The target was a DUF1236 domain-containing protein from Microvirga.

Target sequence: MKATMLAAATAVGLMAAVPAGAQTSVTTTTTETTGSITIAPEKRTVIRQRLSTAKPVTVKENVTVGWTVPETVELQTVPDTIVSDIPSVKGYSYFVYNDDVVLVDPKTRKVVTIVE

Starting binder sequence: SREMRRRIRDMLLRPINDFETFLDYFVLFARQNLGPEEARMARRIAKFYYREARRLRRLIERAFN

A model of the two together, with the target as the first chain:
Amino acid sequence: MKATMLAAATAVGLMAAVPAGAQTSVTTTTTETTGSITIAPEKRTVIRQRLSTAKPVTVKENVTVGWTVPETVELQTVPDTIVSDIPSVKGYSYFVYNDDVVLVDPKTRKVVTIVE
Amino acid sequence: SREMRRRIRDMLLRPINDFETFLDYFVLFARQNLGPEEARMARRIAKFYYREARRLRRLIERAFN
């Protein structure tokens, strides 16, 4: 009920008004993602909608890029249908955590990106 | 009629996908141009809507598979 009313009307119109004011915000936080992969916004939508329905994993730690995934967490391979659409995810595995799709390098078990 | 069901499903899913893509751009914009608090807030708001979009997508796919 709430989603249908809000999704269409309110979010679309606001984005254009904000960009001009951004110069006052100075972020001291540099990108945390060195050695990670970058996925374009359009492709993040694809990953989210296709992979976020997998069985979620419960972990006590904070899942962040660069974190080494414990062996107790079962990883799933990114399907070939997604790899053909998004070649940059070829060879990676994933798990779902807190509705996020967490992409992992299966050789190192390190998180390379998180798709919320 | 199977072809018609597929066309209706795709028509209903398209605006949902576009909305999620918009949210992804919004989160990126906030991270790049606003402060850490604003970026965190944008991500939290977007996550609420990603969840609602997922529920709606599941409903559409169930109805028109």

All structures and effects described here were computed, and none was measured experimentally.

## Variant 1: Y49M

The swap Y49M, in binder helix 2, left predicted affinity about the same as that of the starting design, which served as the first reference. Neither tyrosine nor methionine made a lasting contact with the target from this position, which probably explains the tolerance. The binder shifted and its Asp24 lost a hydrogen bond to target Thr45, at no evident net cost. The swap was not kept.

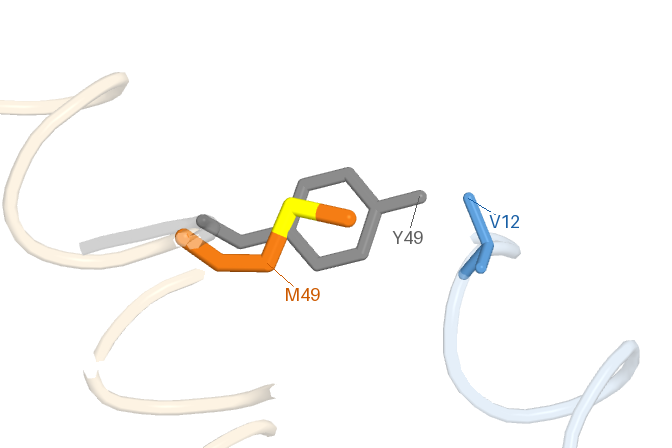
Y49M with target Val12, the old binder laid onto the new pose; in all close-ups the old side chain is gray, the new one orange and target residues blue. The close-ups each come from a single predicted structure, whose polar contacts are dashed; only those that persist from model to model count as bonds in the text.

## Variant 2: Y50W

With Y50W, at the next position of helix 2, predicted affinity rose sharply. Like the tyrosine, binder Trp50 packed against target Arg48 and Glu116. Its larger indole ring may have covered these side chains better, and tryptophan is generally a good partner for the flat, positively charged end of an arginine.

The pose also changed, so the gain may not have been purely local. Binder Asn17 came to rest on target Thr45, binder Leu28 met target Pro41, and binder Lys47 formed a salt bridge with target Glu116. Lost were the hydrogen bonds from binder Asp24 to target Thr45 and from Lys47 to the backbone of target Asn98, along with the packing of binder Arg57 on target Gln49. This variant became the reference.

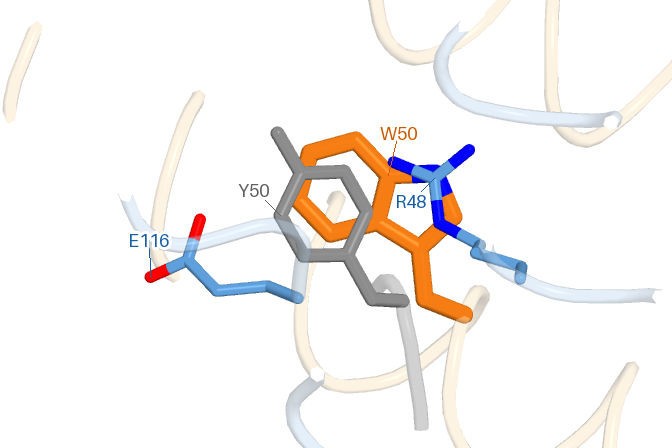
Y50W with target Arg48 and Glu116.

## Variant 3: D24Q

D24Q, in helix 1, was predicted to weaken binding greatly. Binder Asp24 had lain against target Pro41 and Arg44 and formed salt bridges with target Arg44 and Arg48. Glutamine preserved the packing and hydrogen-bonded to Arg44 and the backbone of target Glu116, but a neutral amide cannot form a salt bridge.

In the shifted pose, binder Glu20 gained a hydrogen bond to target Gln49, and binder Arg31 and Arg43 made new contacts with Glu116. However, binder Asn17 and the backbone of binder Thr21 let go of target Thr45, and binder Lys47 parted from Glu116. The new contacts apparently could not make up for the missing negative charge beside the target's arginines. Asp24 was retained.

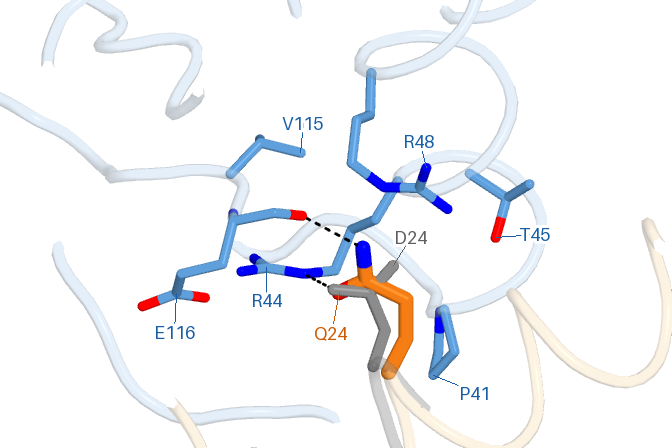
D24Q with target Pro41, Arg44, Thr45, Arg48, Val115 and Glu116, the old binder laid onto the new pose.

## Variant 4: T21S

Predicted affinity fell steeply with T21S, in helix 1. In the reference, binder Thr21 packed against target Pro41 and Glu42 and hydrogen-bonded to target Thr45 through its side chain and backbone. The serine variant could not be placed reliably, so its contacts were unknown. Serine keeps the hydroxyl but lacks the methyl group, suggesting that the shape of threonine mattered in addition to its hydrogen bonding. The reference was unchanged.

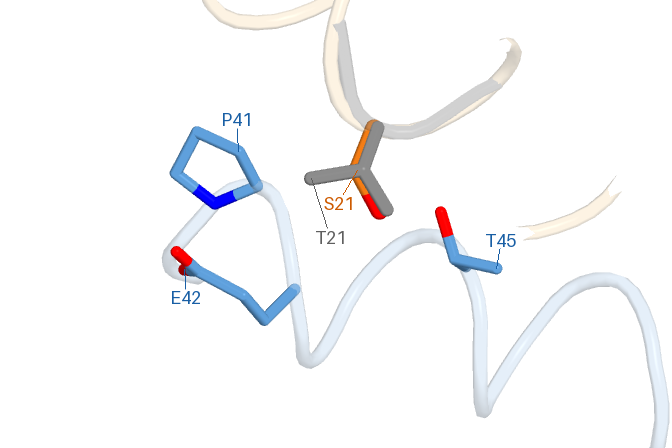
T21S with target Pro41, Glu42 and Thr45, the variant laid onto the reference pose.

## Variant 5: N17T

The helix 1 swap N17T was predicted to strengthen binding. Binder Asn17 had touched target Thr45 and hydrogen-bonded to target Gln49, and threonine kept only the hydrogen bond. Nearby, binder Glu20 gained its own hydrogen bond to Gln49, while binder Lys47 lost its salt bridge with target Glu116. The compact threonine may have left room for a better polar arrangement around Gln49, although the contacts did not fully explain the gain. This variant, carrying N17T/Y50W, became the reference.

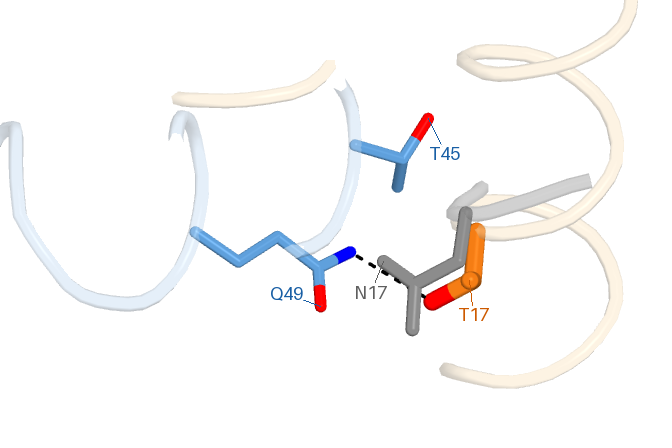
N17T with target Thr45 and Gln49.

## Variant 6: K47R

K47R, in helix 2, was expected neither to help nor to hurt appreciably. Binder Lys47 had formed a salt bridge with target Asp100. Arginine maintained it, added a salt bridge with target Glu116 and hydrogen-bonded to the backbone of target Asn98. The pose moved, bringing binder Phe22 against target Met15. These additions brought no clear benefit, perhaps because lysine already supplied the useful feature, a positive charge within reach of Asp100. The reference kept Lys47.

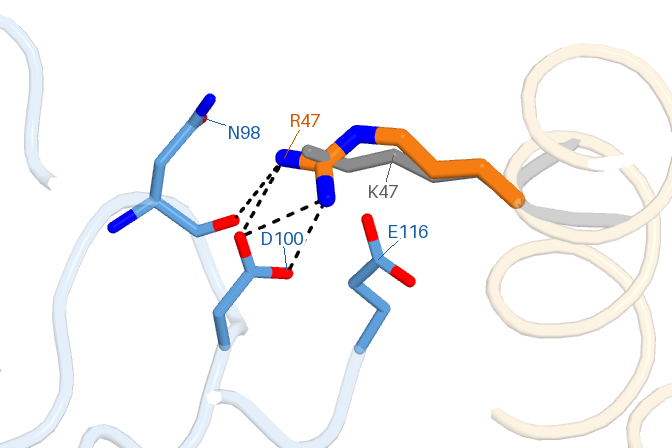
K47R with target Asn98, Asp100 and Glu116, the old binder laid onto the new pose.

## Variant 7: K47H

At the same position, K47H caused a large fall in predicted affinity. The binder shifted, and its His47 rested against target Glu116 with no salt bridge to target Asp100. Histidine is shorter than lysine and mostly uncharged at neutral pH. Together with the tolerance for arginine, this suggested that the acidic patch called for a long, positively charged side chain. The swap was discarded.

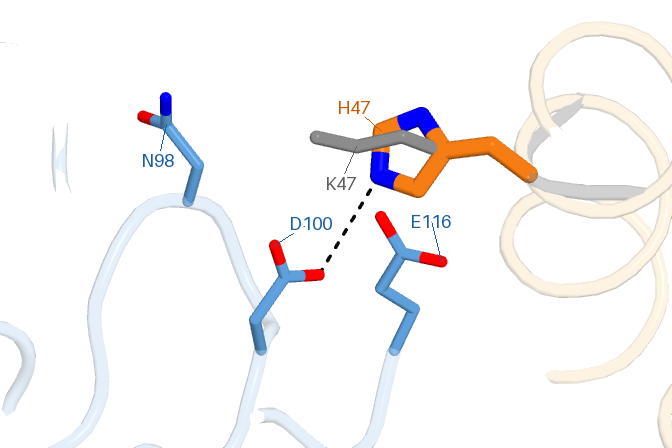
K47H with target Asn98, Asp100 and Glu116, the old binder laid onto the new pose.

## Variant 8: Y25S

Y25S, in helix 1, was expected to hurt binding badly. Binder Tyr25 had lain over target Pro41 and Glu42 and hydrogen-bonded to the latter, whereas the serine variant yielded no trustworthy pose. Aromatic rings often pack well against proline. Serine offers no such surface and holds its hydroxyl much closer to the backbone, so it probably filled neither role of the tyrosine. Tyr25 stayed.

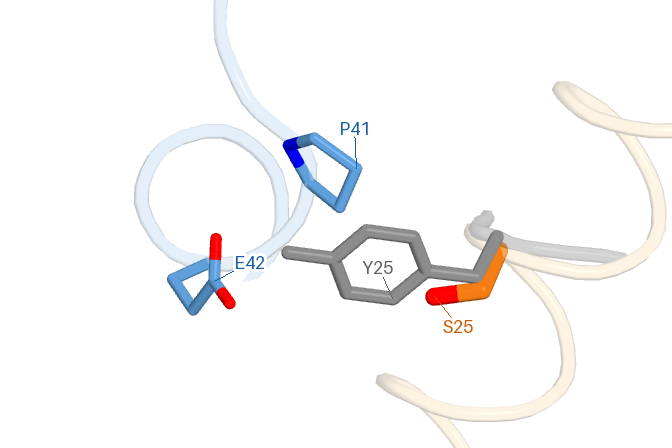
Y25S with target Pro41 and Glu42, the variant laid onto the reference pose.

## Variant 9: T21M

The swap T21M was predicted to weaken binding severely and was not adopted. Binder Thr21 had fitted against target Pro41, Glu42 and Thr45, but with methionine the position of the binder became uncertain. Methionine has no hydroxyl to offer Thr45 and may have been too long for the space. Since serine had also fared poorly, this helix 1 site appeared to favor a small, branched, polar side chain.

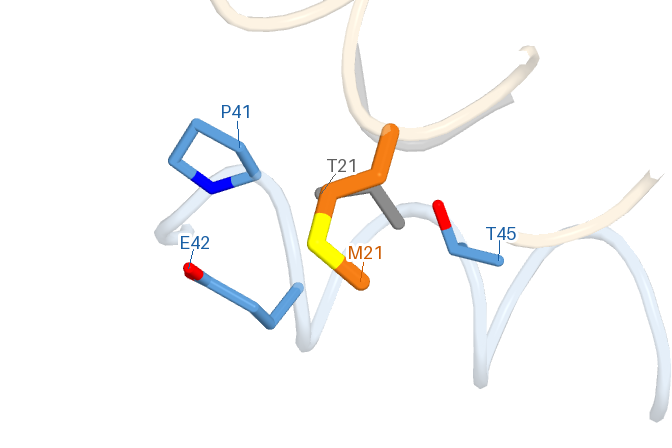
T21M with target Pro41, Glu42 and Thr45, the variant laid onto the reference pose.

## Variant 10: R54Y

With R54Y, in helix 2, predicted affinity fell far below that of the reference. Binder Arg54 had packed against target Asp99, and no dependable complex emerged for tyrosine. Although Arg54 and Asp99 formed a salt bridge in the starting design, they did not in the reference. A flexible, positive side chain may nevertheless have suited this acidic loop better than a rigid, neutral ring. Arg54 was kept.

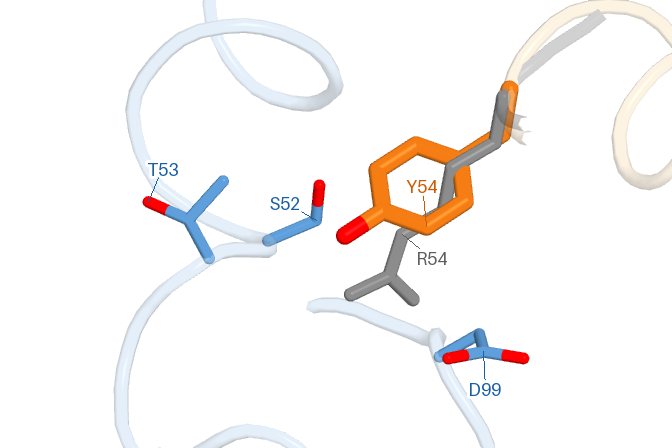
R54Y with target Ser52, Thr53 and Asp99, the variant laid onto the reference pose.

## Variant 11: W50A

W50A was predicted to weaken binding by a wide margin. The swap removed the helix 2 ring that had covered target Arg48 and Glu116, and the binder no longer settled in a credible pose. The methyl group of alanine was presumably too small to reach these residues, consistent with the earlier benefit of enlarging the ring. The reference retained Trp50.

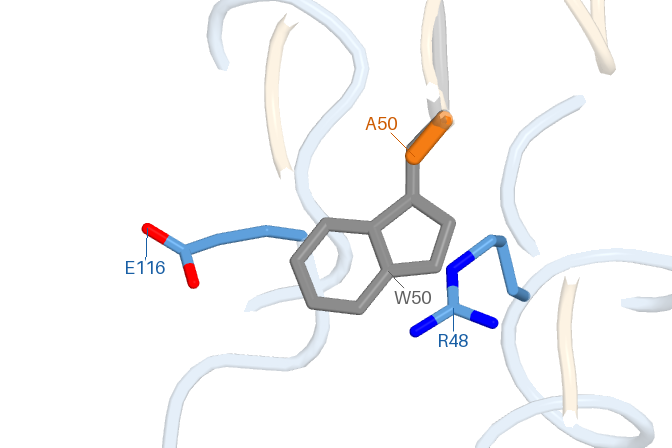
W50A with target Arg48 and Glu116, the variant laid onto the reference pose.

## Variant 12: T17H

Predicted affinity fell with T17H, in helix 1. Binder His17 preserved the hydrogen bond that threonine had made to target Gln49 and added packing against target Thr45, with a shift in pose. These contacts resembled those of the earlier asparagine, which had also been less favorable than threonine. Extra bulk near Thr45 may therefore have disturbed the seating of the helix, though the contacts alone did not establish this. Thr17 remained.

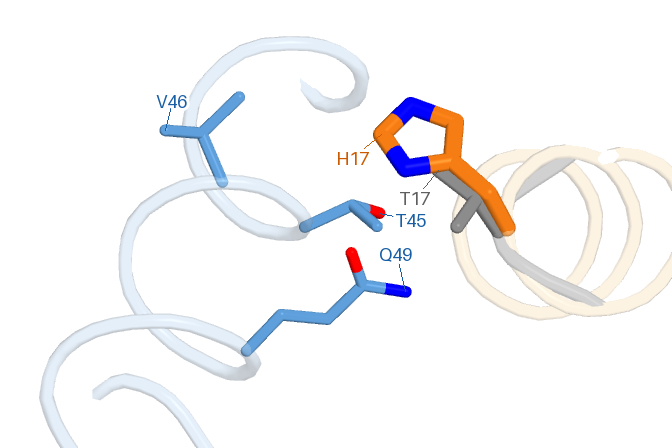
T17H with target Thr45, Val46 and Gln49, the old binder laid onto the new pose.

## Variant 13: R54H

R54H was expected to hurt binding greatly and was set aside. No reliable pose showed whether histidine could replace the contact between binder Arg54 and target Asp99. Histidine is smaller than tyrosine yet also fared poorly, so the loss of arginine's reach or charge seemed a likelier cause than ring size alone.

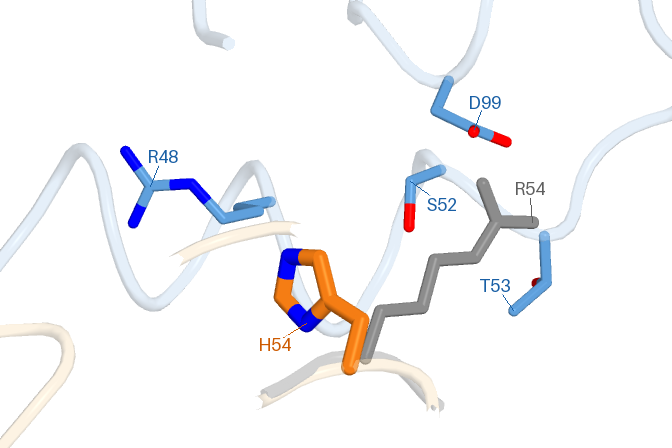
R54H with target Arg48, Ser52, Thr53 and Asp99, the variant laid onto the reference pose.

## Variant 14: W50E

For W50E, predicted affinity fell sharply. Binder Trp50 had lain across target Arg48 and Glu116, whereas the glutamate variant could not be positioned with confidence. Glutamate could in principle pair with Arg48, but it lacks a broad aromatic face and might be repelled by Glu116. The series at this position pointed to a need for aromatic surface, even between charged partners. The swap was not carried forward.

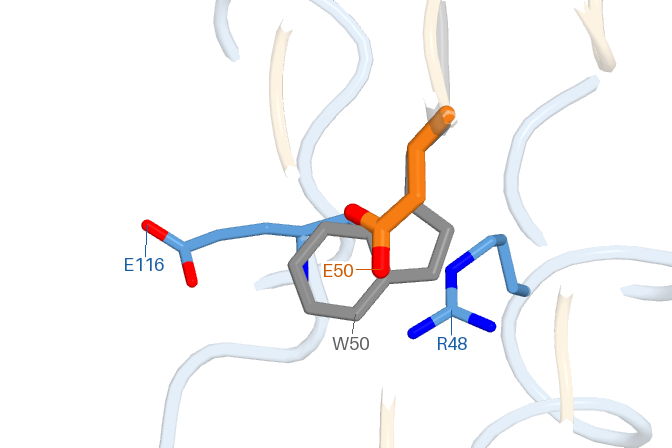
W50E with target Arg48 and Glu116, the variant laid onto the reference pose.

## Variant 15: E20Y

The helix 1 swap E20Y was predicted to weaken binding substantially. Binder Glu20 had formed a salt bridge with target Arg48 and a hydrogen bond with target Gln49. The tyrosine variant's pose was too uncertain for contacts to be assigned. Although a ring suited Arg48 when presented from binder position 50, position 20 appeared to need the negative charge, or else lacked room for the added bulk. Glu20 was retained.

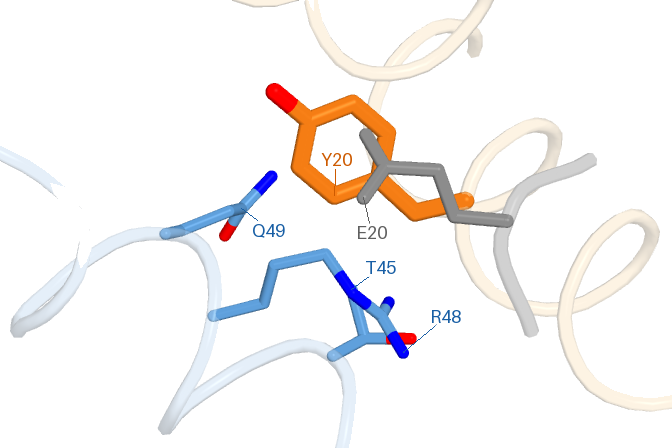
E20Y with target Thr45, Arg48 and Gln49.

## Variant 16: Y25V

Y25V brought a steep fall in predicted affinity and left the reference unchanged. Binder Tyr25 had covered target Pro41 and Glu42, and valine gave no convincing bound arrangement. Valine is short, cannot hydrogen-bond to Glu42 through its side chain, and is generally less suited to helices. With both a small polar and a small hydrophobic residue disfavored, the ring, its distant hydroxyl or both were probably important.

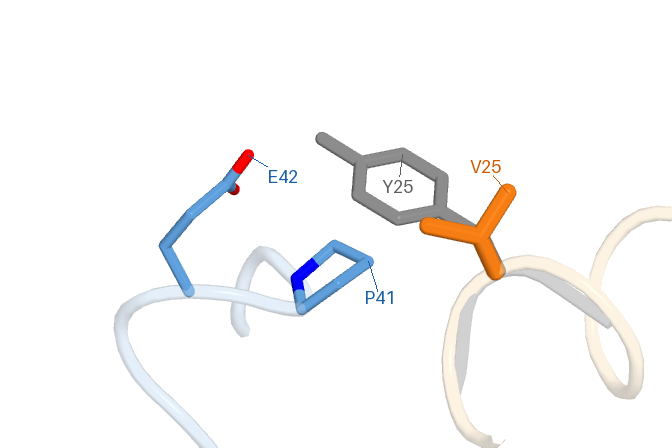
Y25V with target Pro41 and Glu42, the variant laid onto the reference pose.

## Final design and predicted preferences

The best design was variant 5, which carried N17T/Y50W and had a far higher predicted affinity than the starting binder. Its interface was modelled with confidence.

Final binder sequence: SREMRRRIRDMLLRPITDFETFLDYFVLFARQNLGPEEARMARRIAKFYWREARRLRRLIERAFN

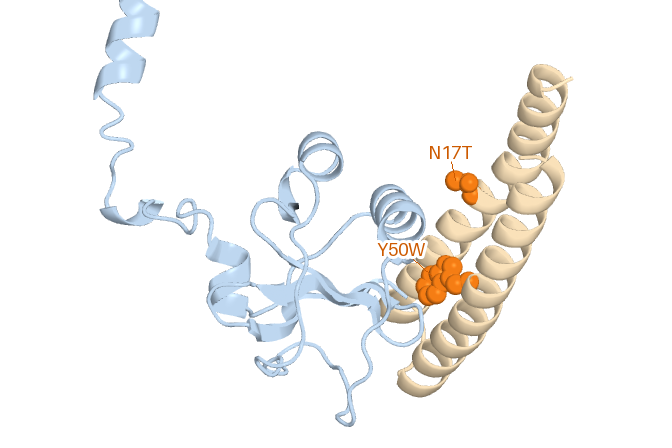
The whole final complex, with the target pale blue, the binder pale orange and the side chains changed by N17T/Y50W as orange spheres.

On binder helix 1, the predictions favored acidic residues facing the target's arginines: Glu20 for Arg48, and Asp24 for Arg44 and Arg48. Beside them, they favored the small, branched Thr21 and aromatic Tyr25 against target Pro41 and Glu42, with hydroxyls reaching target Thr45 and Glu42, respectively. At binder position 17, compact threonine was preferred to asparagine or histidine as a partner for target Gln49.

On helix 2, they favored a large aromatic residue at position 50, best met by tryptophan, over target Arg48 and Glu116. Long, positive side chains suited the target's acidic patch: lysine or arginine at position 47 for Asp100, and arginine at position 54 for Asp99. Binder Arg43 and Arg57 contacted target Glu116 and Gln49, respectively, but were never varied, and binder position 49 tolerated methionine.

The predictions argued against removing the charges at binder positions 20, 24, 47 and 54, replacing the rings at 25 and 50 with smaller side chains, or either trimming or lengthening Thr21. Overall, they favored matching charge and shape at these sites over simply adding contacts.